User: The target is Polyketide cyclase / dehydrase and lipid transport, from Bacteroidota: MLQLDTVIELPVSSHEVWAELTDFSKYPSWNPLITSVSGNWQVGNTVTITQNGVDSLSEVLVVKPGKELRWGGRICSGWLFDGEHYFLLTQNGDGTTTVVHGEKFTGVLVPLMEAKLMKAAKSGLMAMNEAFSKRFS

The starting antibody Fv is: VH: EVQLQQSGAELVKAGASVKLSCPASGLPSYSPISHWVKQRPEQGLEWIGRINTSNGAAKFDPKFQGKATITADTSSNTAYLQLSSLTSEDTAVYYCARKYQIFLGYWGQGTTLTVSS VL: DIQMTQSSSSFSVSLGDRVTITCKATEDIVVFLAWYQQKPGSAPRLLISGVTYLQTGVPSRFSGSGSGKDYTLSITSLQTEDVATYYCQQARKLPYTFGGGTKLEIK

Predicted complex (target, then binder):
């Protein structure tokens, strides 16, 4: 298992962050990591996500408004591994929100590609964090 | 280029109050969180507090409650630190900083405050 | 409050040394850890964010690691410009707190 977390702080409430985070129709216009999201976002459903130009089927794992969005499943048809992508939101009480944005990887190919996967995941998460932060100007 | 140009050094009598300023330029519009940090001579760094300039909400380290007030002027993109009932313990360099991610990514040059008896 | 402890207040070091600075938190701070560099007469500079992420312009000889309560800053092949005081800082809970600092001195 390989897990990577990043953190940002946004100058708006967790409700406002949640609204922007879950407005999937806007993702193609701003999101450099996740360019398309479709499907019915209820826990247990299968949805389609385009990440790094790769379409995959994912299961919705957690939808807690203003607190947690999480999904998981196979990332790439050419690779035998599973990915889990998540956002954890904490309302800070001063009108700001702390967001932990991370990924977790498991499977037989993860040990073989660990350094390359860490580098790609870091770059992608950080790029999305920067773009997402710009949404709250 | 990001610039936090803090106000100049202050020499103030014990018991008085002082208001330090930190105008900022070159910051992204989505970075309105302003922090203040204290450093006594030959000492470490102490976080005083911060303000969300978009809504005026401030948070403080409890040990600065009643000592420090943080305000902001969004039209001039300036944060202020006011210190009251000054004592020799308040003699320090005071830094303003703006957030990067959740951390203190952009720092002013510091304002030296000297409290005389 | 979360307290941050840097066990060494100073190191006497030689150019080219590998230096390791440690930082311990009283609570799990997960990814909410940064390192700052402060040279005499200057403001602190954000060096590493989120435990491992080098800031723009920071030489690759710097690295960060750790998890839970225990974190390290490493410098391989120390250079003269690395002589400074280094602070860790947690941002998991308000109030934010710094370690006491670790000063590097050339012997």
């Amino acid at each position: 298992m390989l897990q990577l977390d990043t953190v940002i702080e946004l100058p708006v409430s967790s409700h406002e962050v949640w609204a922007e985070l879950t407005d999937f129709s806007k993702y193609p216009s701003w999101n450099p990591l996740i360019t398309s999201v479709s499907g019915n976002w209820q826990v247990g459903n299968t949805v389609t996500i385009t990440q790094n130009g790769v379409d995959s089927l994912s299961e919705v794992l957690v939808v807690k408004p203003g607190k947690e969005l999480r999904w998981g499943g196979r990332i790439c048809s050419g690779w035998l591994f599973d990915g889990e992508h998540y956002f954890l939101l904490t309302q800070n009480g001063d009108g700001t929100t702390t967001v932990v944005h991370g990924e977790k990887f498991t499977g037989v190919l993860v040990p073989l590609m660990e350094a390359k996967l860490m580098k790609a995941a870091k770059s992608g998460l950080m790029a999305m964090n920067e773009a997402f932060s710009k949404r709250f100007s | 280029e990001v610039q936090l140009q803090q106000s100049g050094a202050e020499l103030v009598k014990a018991g008085a109050s002082v208001k330090l300023s930190c105008p900022a330029s070159g910051l992204p519009s989505y970075s309105p969180i302003s922090h203040w940090v204290k450093q006594r001579p030959e000492q470490g760094l102490e976080w005083i507090g911060r303000i969300n300039t978009s809504n005026g909400a401030a948070k403080f380290d409890p040990k600065f409650q009643g000592k420090a007030t943080i305000t902001a002027d969004t039209s001039s993109n300036t944060a202020y630190l006011q210190l009251s009932s000054l004592t020799s313990e308040d003699t320090a360099v005071y830094y303003c900083a703006r957030k990067y991610q959740i951390f203190l990514g952009y720092w002013g040059q510091g304002t030296t405050l000297t409290v005389s008896s | 409050d979360i307290q941050m402890t840097q066990s060494s207040s100073s190191f006497s070091v030689s150019l080219g040394d590998r230096v390791t600075i440690t930082c311990k938190a009283t609570e799990d701070i997960v990814v909410f850890l940064a390192w700052y560099q402060q040279k005499p007469g200057s403001a602190p500079r954000l060096l590493i964010s989120g435990v491992t992420y080098l800031q723009t312009g920071v030489p690759s000889r710097f690295s960060g690691s750790g998890s839970g309560k225990d974190y390290t800053l490493s410098i391989t092949s120390l250079q003269t410009e690395d002589v400074a005081t280094y602070y860790c800082q947690q941002a998991r809970k308000l109030p934010y707190t710094f370690g006491g600092g670790t000063k590097l001195e050339i012997k």

Reply: The structures and binding effects here, however plausible, are predictions rather than measurements.

User: The first candidate is H:I102F, numbering sequentially along each chain, with binder residues prefixed H: or L: and target residues unprefixed. This CDR-H3 isoleucine rests against V7, E9 and T98. By your best estimate, does the edit strengthen, weaken or preserve binding?

Reply: Weakens it greatly, by this estimate. No reliable pose emerges, so it is only a guess that phenylalanine is too large here. The starting design remains the current lead.

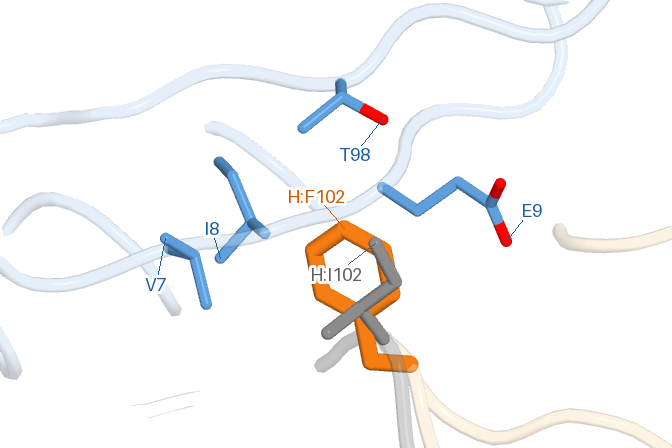
H:I102F, with the old side chain gray, the new one orange, and target V7, I8, E9 and T98 blue. Here and below, any dashes link polar atoms that lie close in one sampled model; the text follows the consensus of the predictions, so the two can differ.

User: In CDR-H1, H:S31 has no steady contact and H:P32 touches P11. Do H:S31R and H:P32Y together leave binding better or worse than the current lead?

Reply: Far better, as predicted. The arginine forms a salt bridge with E16, lies against P11, V12 and F136, and hydrogen-bonds to the F136 backbone. The tyrosine only grazes P11, and H:Y30 loses its hold on E130, S133 and K134. Arginine's reach and charge plausibly suit this patch, but neither edit is tested alone. Both carry forward.

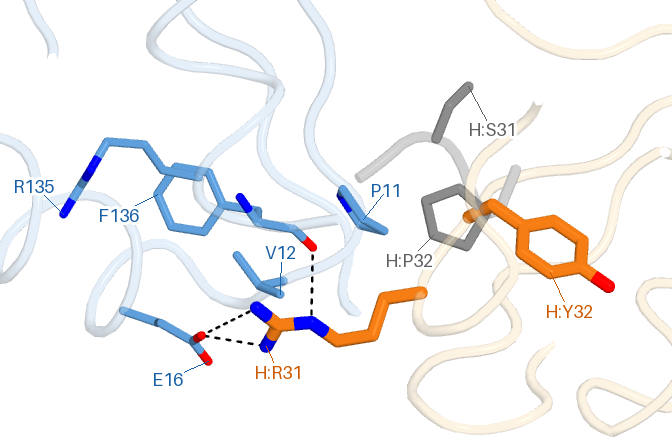
H:S31R and H:P32Y near target P11, V12, E16 and F136, with the old binder laid onto the new pose.

User: H:K59 in CDR-H2 sits against D94. Is H:K59Y expected to enhance or reduce affinity?

Reply: Expected to reduce it. Tyrosine hardly reaches D94, and removing a positive charge beside that acid probably costs attraction. The lysine stays.

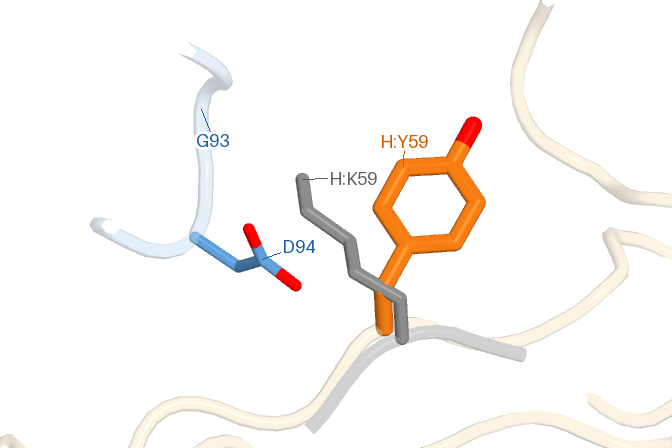
H:K59Y beside target G93 and D94.

User: H:R50 in CDR-H2 forms salt bridges with E9 and D94 and hydrogen-bonds to T96, while L:F32 in CDR-L1 covers V7, T98 and V100. Tell me plainly whether H:R50M with L:F32H helps or harms binding.

Reply: Harms, by prediction. Methionine makes no lasting contact, histidine only skims its patch, and the pose shifts, with H:K99 taking over the salt bridges. Lost charge pairing, thinner hydrophobic packing or both could be responsible. Neither edit is kept.

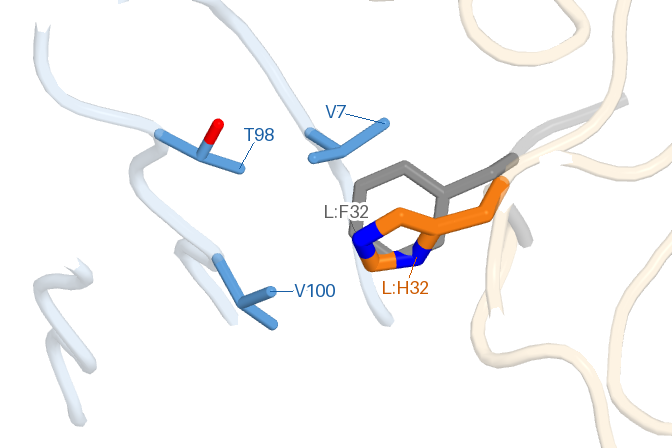
L:F32H with target V7, T98 and V100.

User: H:Y32 only brushes P11. Would you estimate that H:Y32K strengthens, weakens or preserves binding?

Reply: Weakens it sharply, by this estimate, leaving no dependable pose. So faint an original contact does not explain that, though another positive charge beside H:R31 might unsettle the loop. The tyrosine stays.

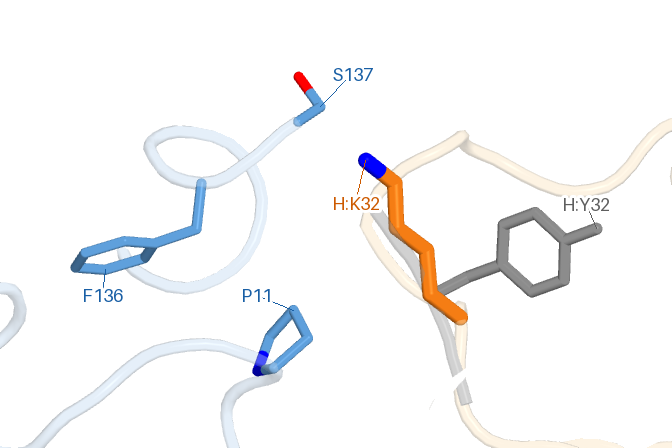
H:Y32K with target P11, F136 and S137.

User: H:F103 in CDR-H3 leans on V7. Does H:F103L leave binding better or worse than the current lead?

Reply: Far worse, as modelled. Leucine has no steady hold on the target, and H:R31, H:I33 and H:Q101 also lose some packing. The ring may both reach V7 and brace the surrounding loops. It is retained.

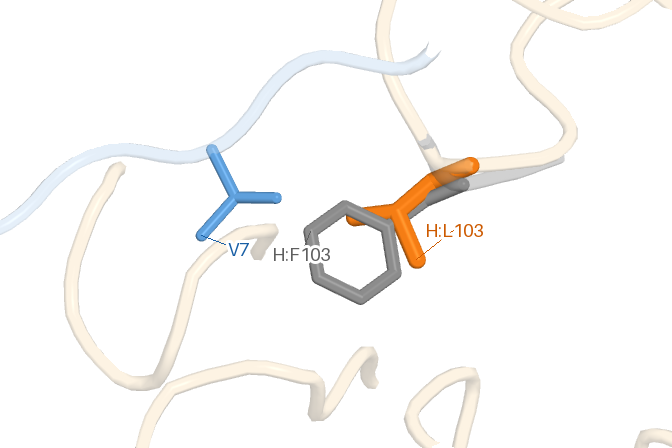
H:F103L with target V7.

User: H:Y30 in CDR-H1 touches S137, and L:V31 in CDR-L1 touches D5 and V7. Is H:Y30F with L:V31I expected to enhance or reduce affinity?

Reply: Expected to do neither. Phenylalanine keeps S137 and isoleucine adds T6, while H:F103 slips off V7. These conservative edits seem to trade similar packing, and the current lead stands.

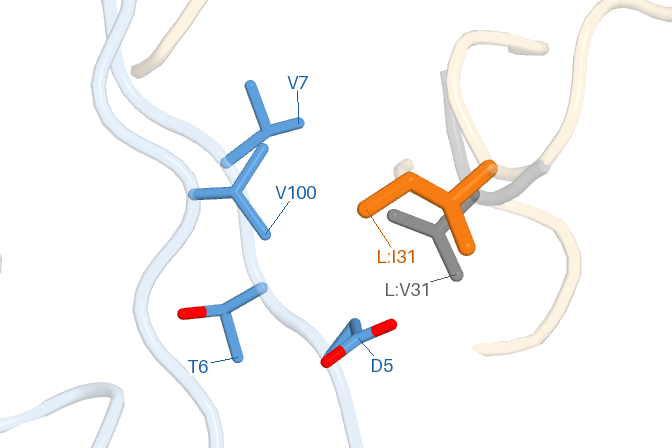
L:V31I with target D5, T6, V7 and V100.

User: L:T52 in CDR-L2 has a backbone hydrogen bond with K122. Plainly, does L:T52I help or harm binding?

Reply: Helps, according to the prediction. Packing against K122 replaces the hydrogen bond, probably because isoleucine suits the hydrocarbon stretch of that lysine. The edit joins the current lead.

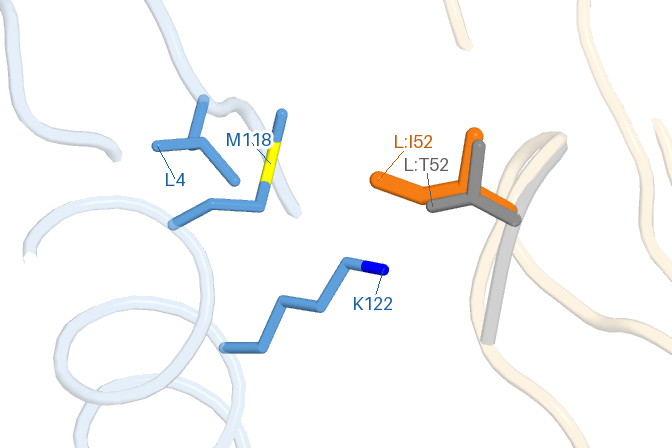
L:T52I with target L4, M118 and K122.

User: H:Y30 meets S137, and H:I102 now lies along V7, I8 and E9. What is your best estimate for H:Y30M with H:I102D: stronger, weaker or preserved binding?

Reply: Weaker, by this estimate. Methionine lets go of S137, aspartate keeps only V7, and H:Q101 loses its backbone pairing with E9. Repulsion between aspartate and E9 is plausible, although either edit could contribute. Both are dropped.

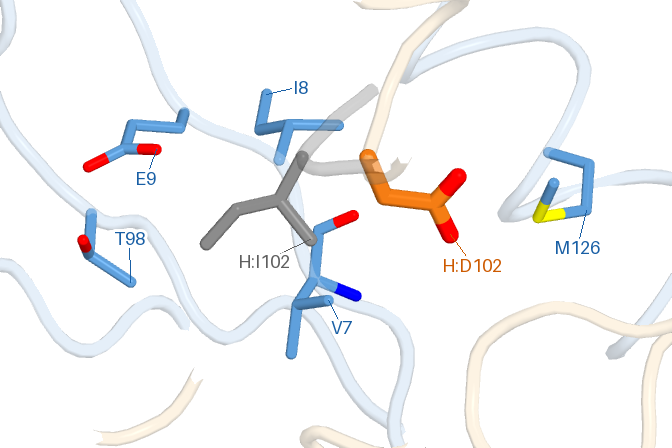
H:I102D with target V7, I8, E9, T98 and M126.

User: L:F32 spans V7, T98 and V100. Tell me whether L:F32I leaves binding better or worse than the current lead.

Reply: Far worse, in the prediction. Isoleucine reaches only V7, and H:F103 and L:V31 lose packing too. This stretch of sheet seems to want a broad, nonpolar ring, which also fits the earlier histidine candidate. Phenylalanine stays.

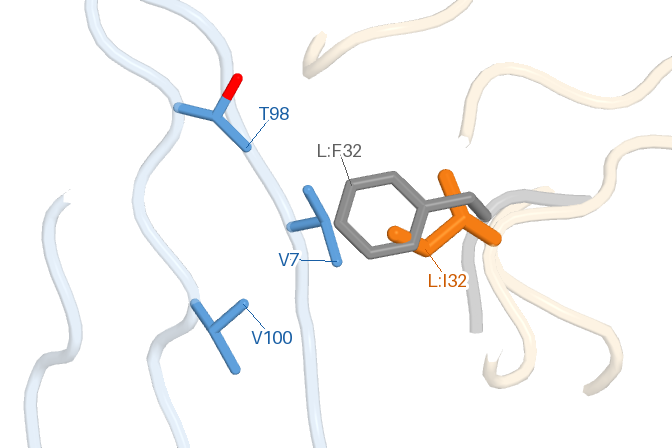
L:F32I with target V7, T98 and V100.

User: H:A57 in CDR-H2 touches D94. Is H:A57I expected to be affinity-enhancing or affinity-reducing?

Reply: Expected to be neither. Isoleucine meets the same aspartate, which presumably offers little to a larger hydrophobic group. The current lead is unchanged.

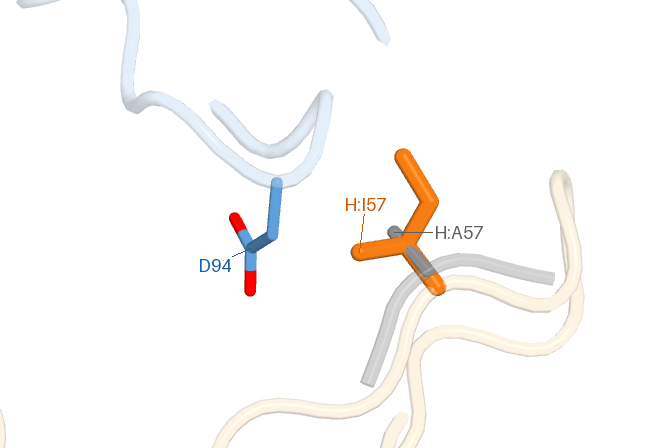
H:A57I beside target D94.

User: In CDR-H3, H:K99 touches E9 and hydrogen-bonds to its backbone, while H:I102 contacts V7, I8 and E9. Does H:K99I with H:I102H help or harm binding?

Reply: Helps, as computed. H:I99 still touches E9 without that bond, while H:H102 keeps the packing and adds its own hydrogen bond to E9. H:Q101 gains bonds to N129 and the M126 backbone, though some light-chain packing goes. A compact polar ring may suit this partly acidic strand, but the credit belongs to the pair. Both enter the current lead.

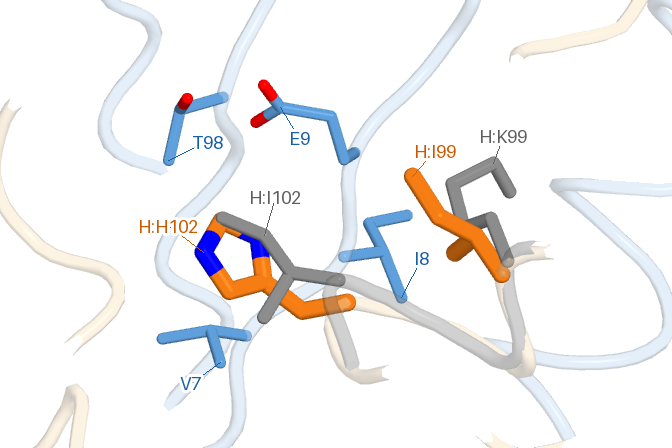
H:K99I and H:I102H with target V7, I8, E9 and T98.

User: L:Y53 in CDR-L2 hydrogen-bonds to the D5 backbone and nestles among D5, T6, K122 and M126. Do you estimate that L:Y53F strengthens, weakens or preserves binding?

Reply: Preserves it, by this estimate. Phenylalanine gives up D5, picks up L4 and keeps the rest, suggesting that the hydroxyl is dispensable. The edit is not adopted.

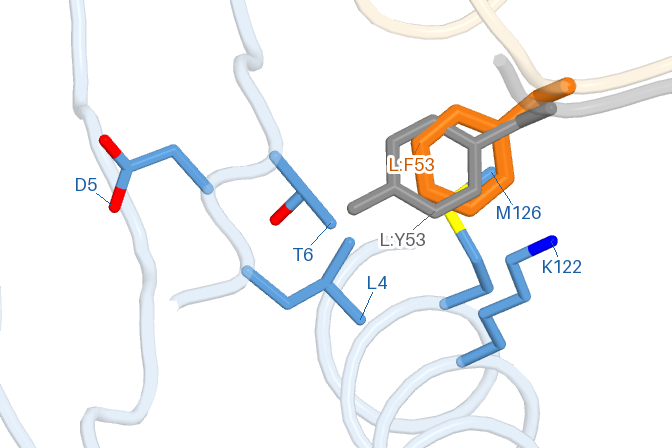
L:Y53F with target L4, D5, T6, K122 and M126.

User: H:Y100 in CDR-H3 hydrogen-bonds to E130, and L:Y96 in CDR-L3 to E9. Is binding better or worse with H:Y100F and L:Y96I?

Reply: Neither; predicted binding looks about equal. Both positions lose steady contact, and H:Q101 loses its bond to N129. Perhaps these hydrogen bonds gain little over bonds to water. The current lead keeps both tyrosines.

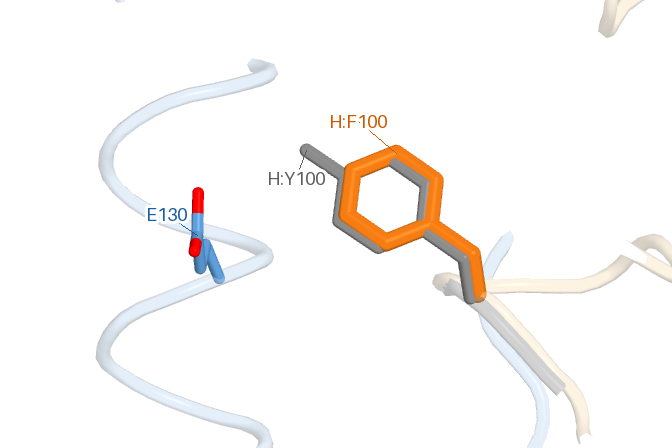
H:Y100F with target E130.

User: H:R31 engages P11, V12, E16 and F136, and H:S54 in CDR-H2 hydrogen-bonds to the P11 backbone. Is H:R31A with H:S54W expected to enhance or reduce affinity?

Reply: Expected to reduce it greatly. Alanine holds none of arginine's contacts, and tryptophan rests on P11 without the hydrogen bond. Losing the arginine is a likely cause, but tryptophan's share cannot be separated. Neither is kept.

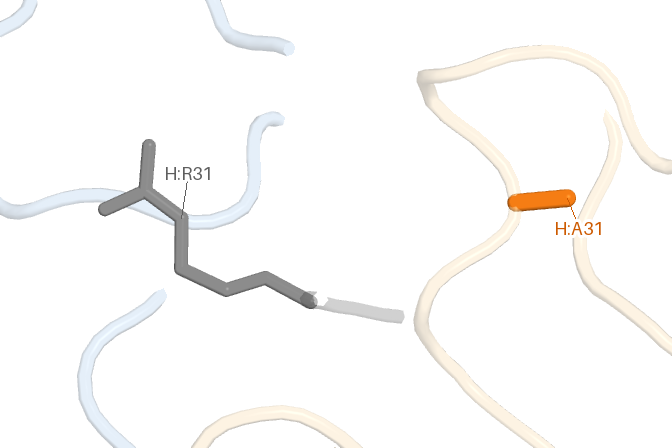
H:R31A, with the old binder laid onto the new pose and no target residue close enough to draw.

User: Which design comes out best, and what does this target want?

Reply: The best carries H:S31R, H:P32Y, H:K99I, H:I102H and L:T52I. It has a confidently modelled interface and is predicted to bind far better than the start: VH: EVQLQQSGAELVKAGASVKLSCPASGLPSYRYISHWVKQRPEQGLEWIGRINTSNGAAKFDPKFQGKATITADTSSNTAYLQLSSLTSEDTAVYYCARIYQHFLGYWGQGTTLTVSS VL: DIQMTQSSSSFSVSLGDRVTITCKATEDIVVFLAWYQQKPGSAPRLLISGVIYLQTGVPSRFSGSGSGKDYTLSITSLQTEDVATYYCQQARKLPYTFGGGTKLEIK

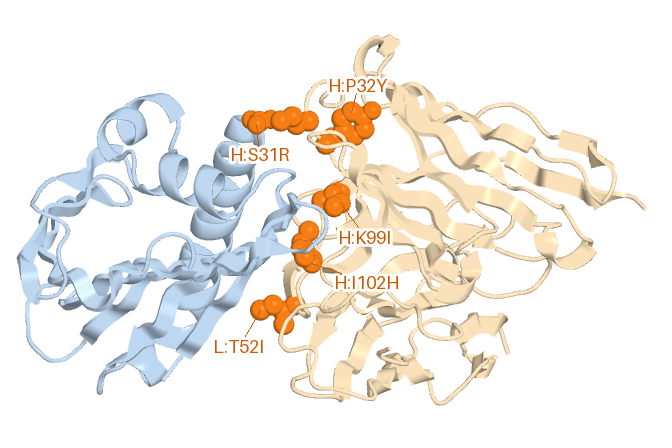
The final complex, with the target pale blue, the binder pale orange and side chains changed from the start as orange spheres.

The predictions favor phenylalanines at L:F32 and H:F103 over the patch around V7, and a hydrophobic side chain at L:52 near K122. They also favor positive charges facing the target's acids: H:K59 by D94 and, judging from paired edits, H:R31 by E16 and H:R50 by E9 and D94. Along the strand from V7 to E9, they prefer histidine at H:102 together with isoleucine at H:99.

They disfavor phenylalanine and probably aspartate at H:102, lysine at H:32, and smaller aliphatic replacements for L:F32 or H:F103. Extra bulk at H:57 and the hydroxyl of L:Y53 make little predicted difference.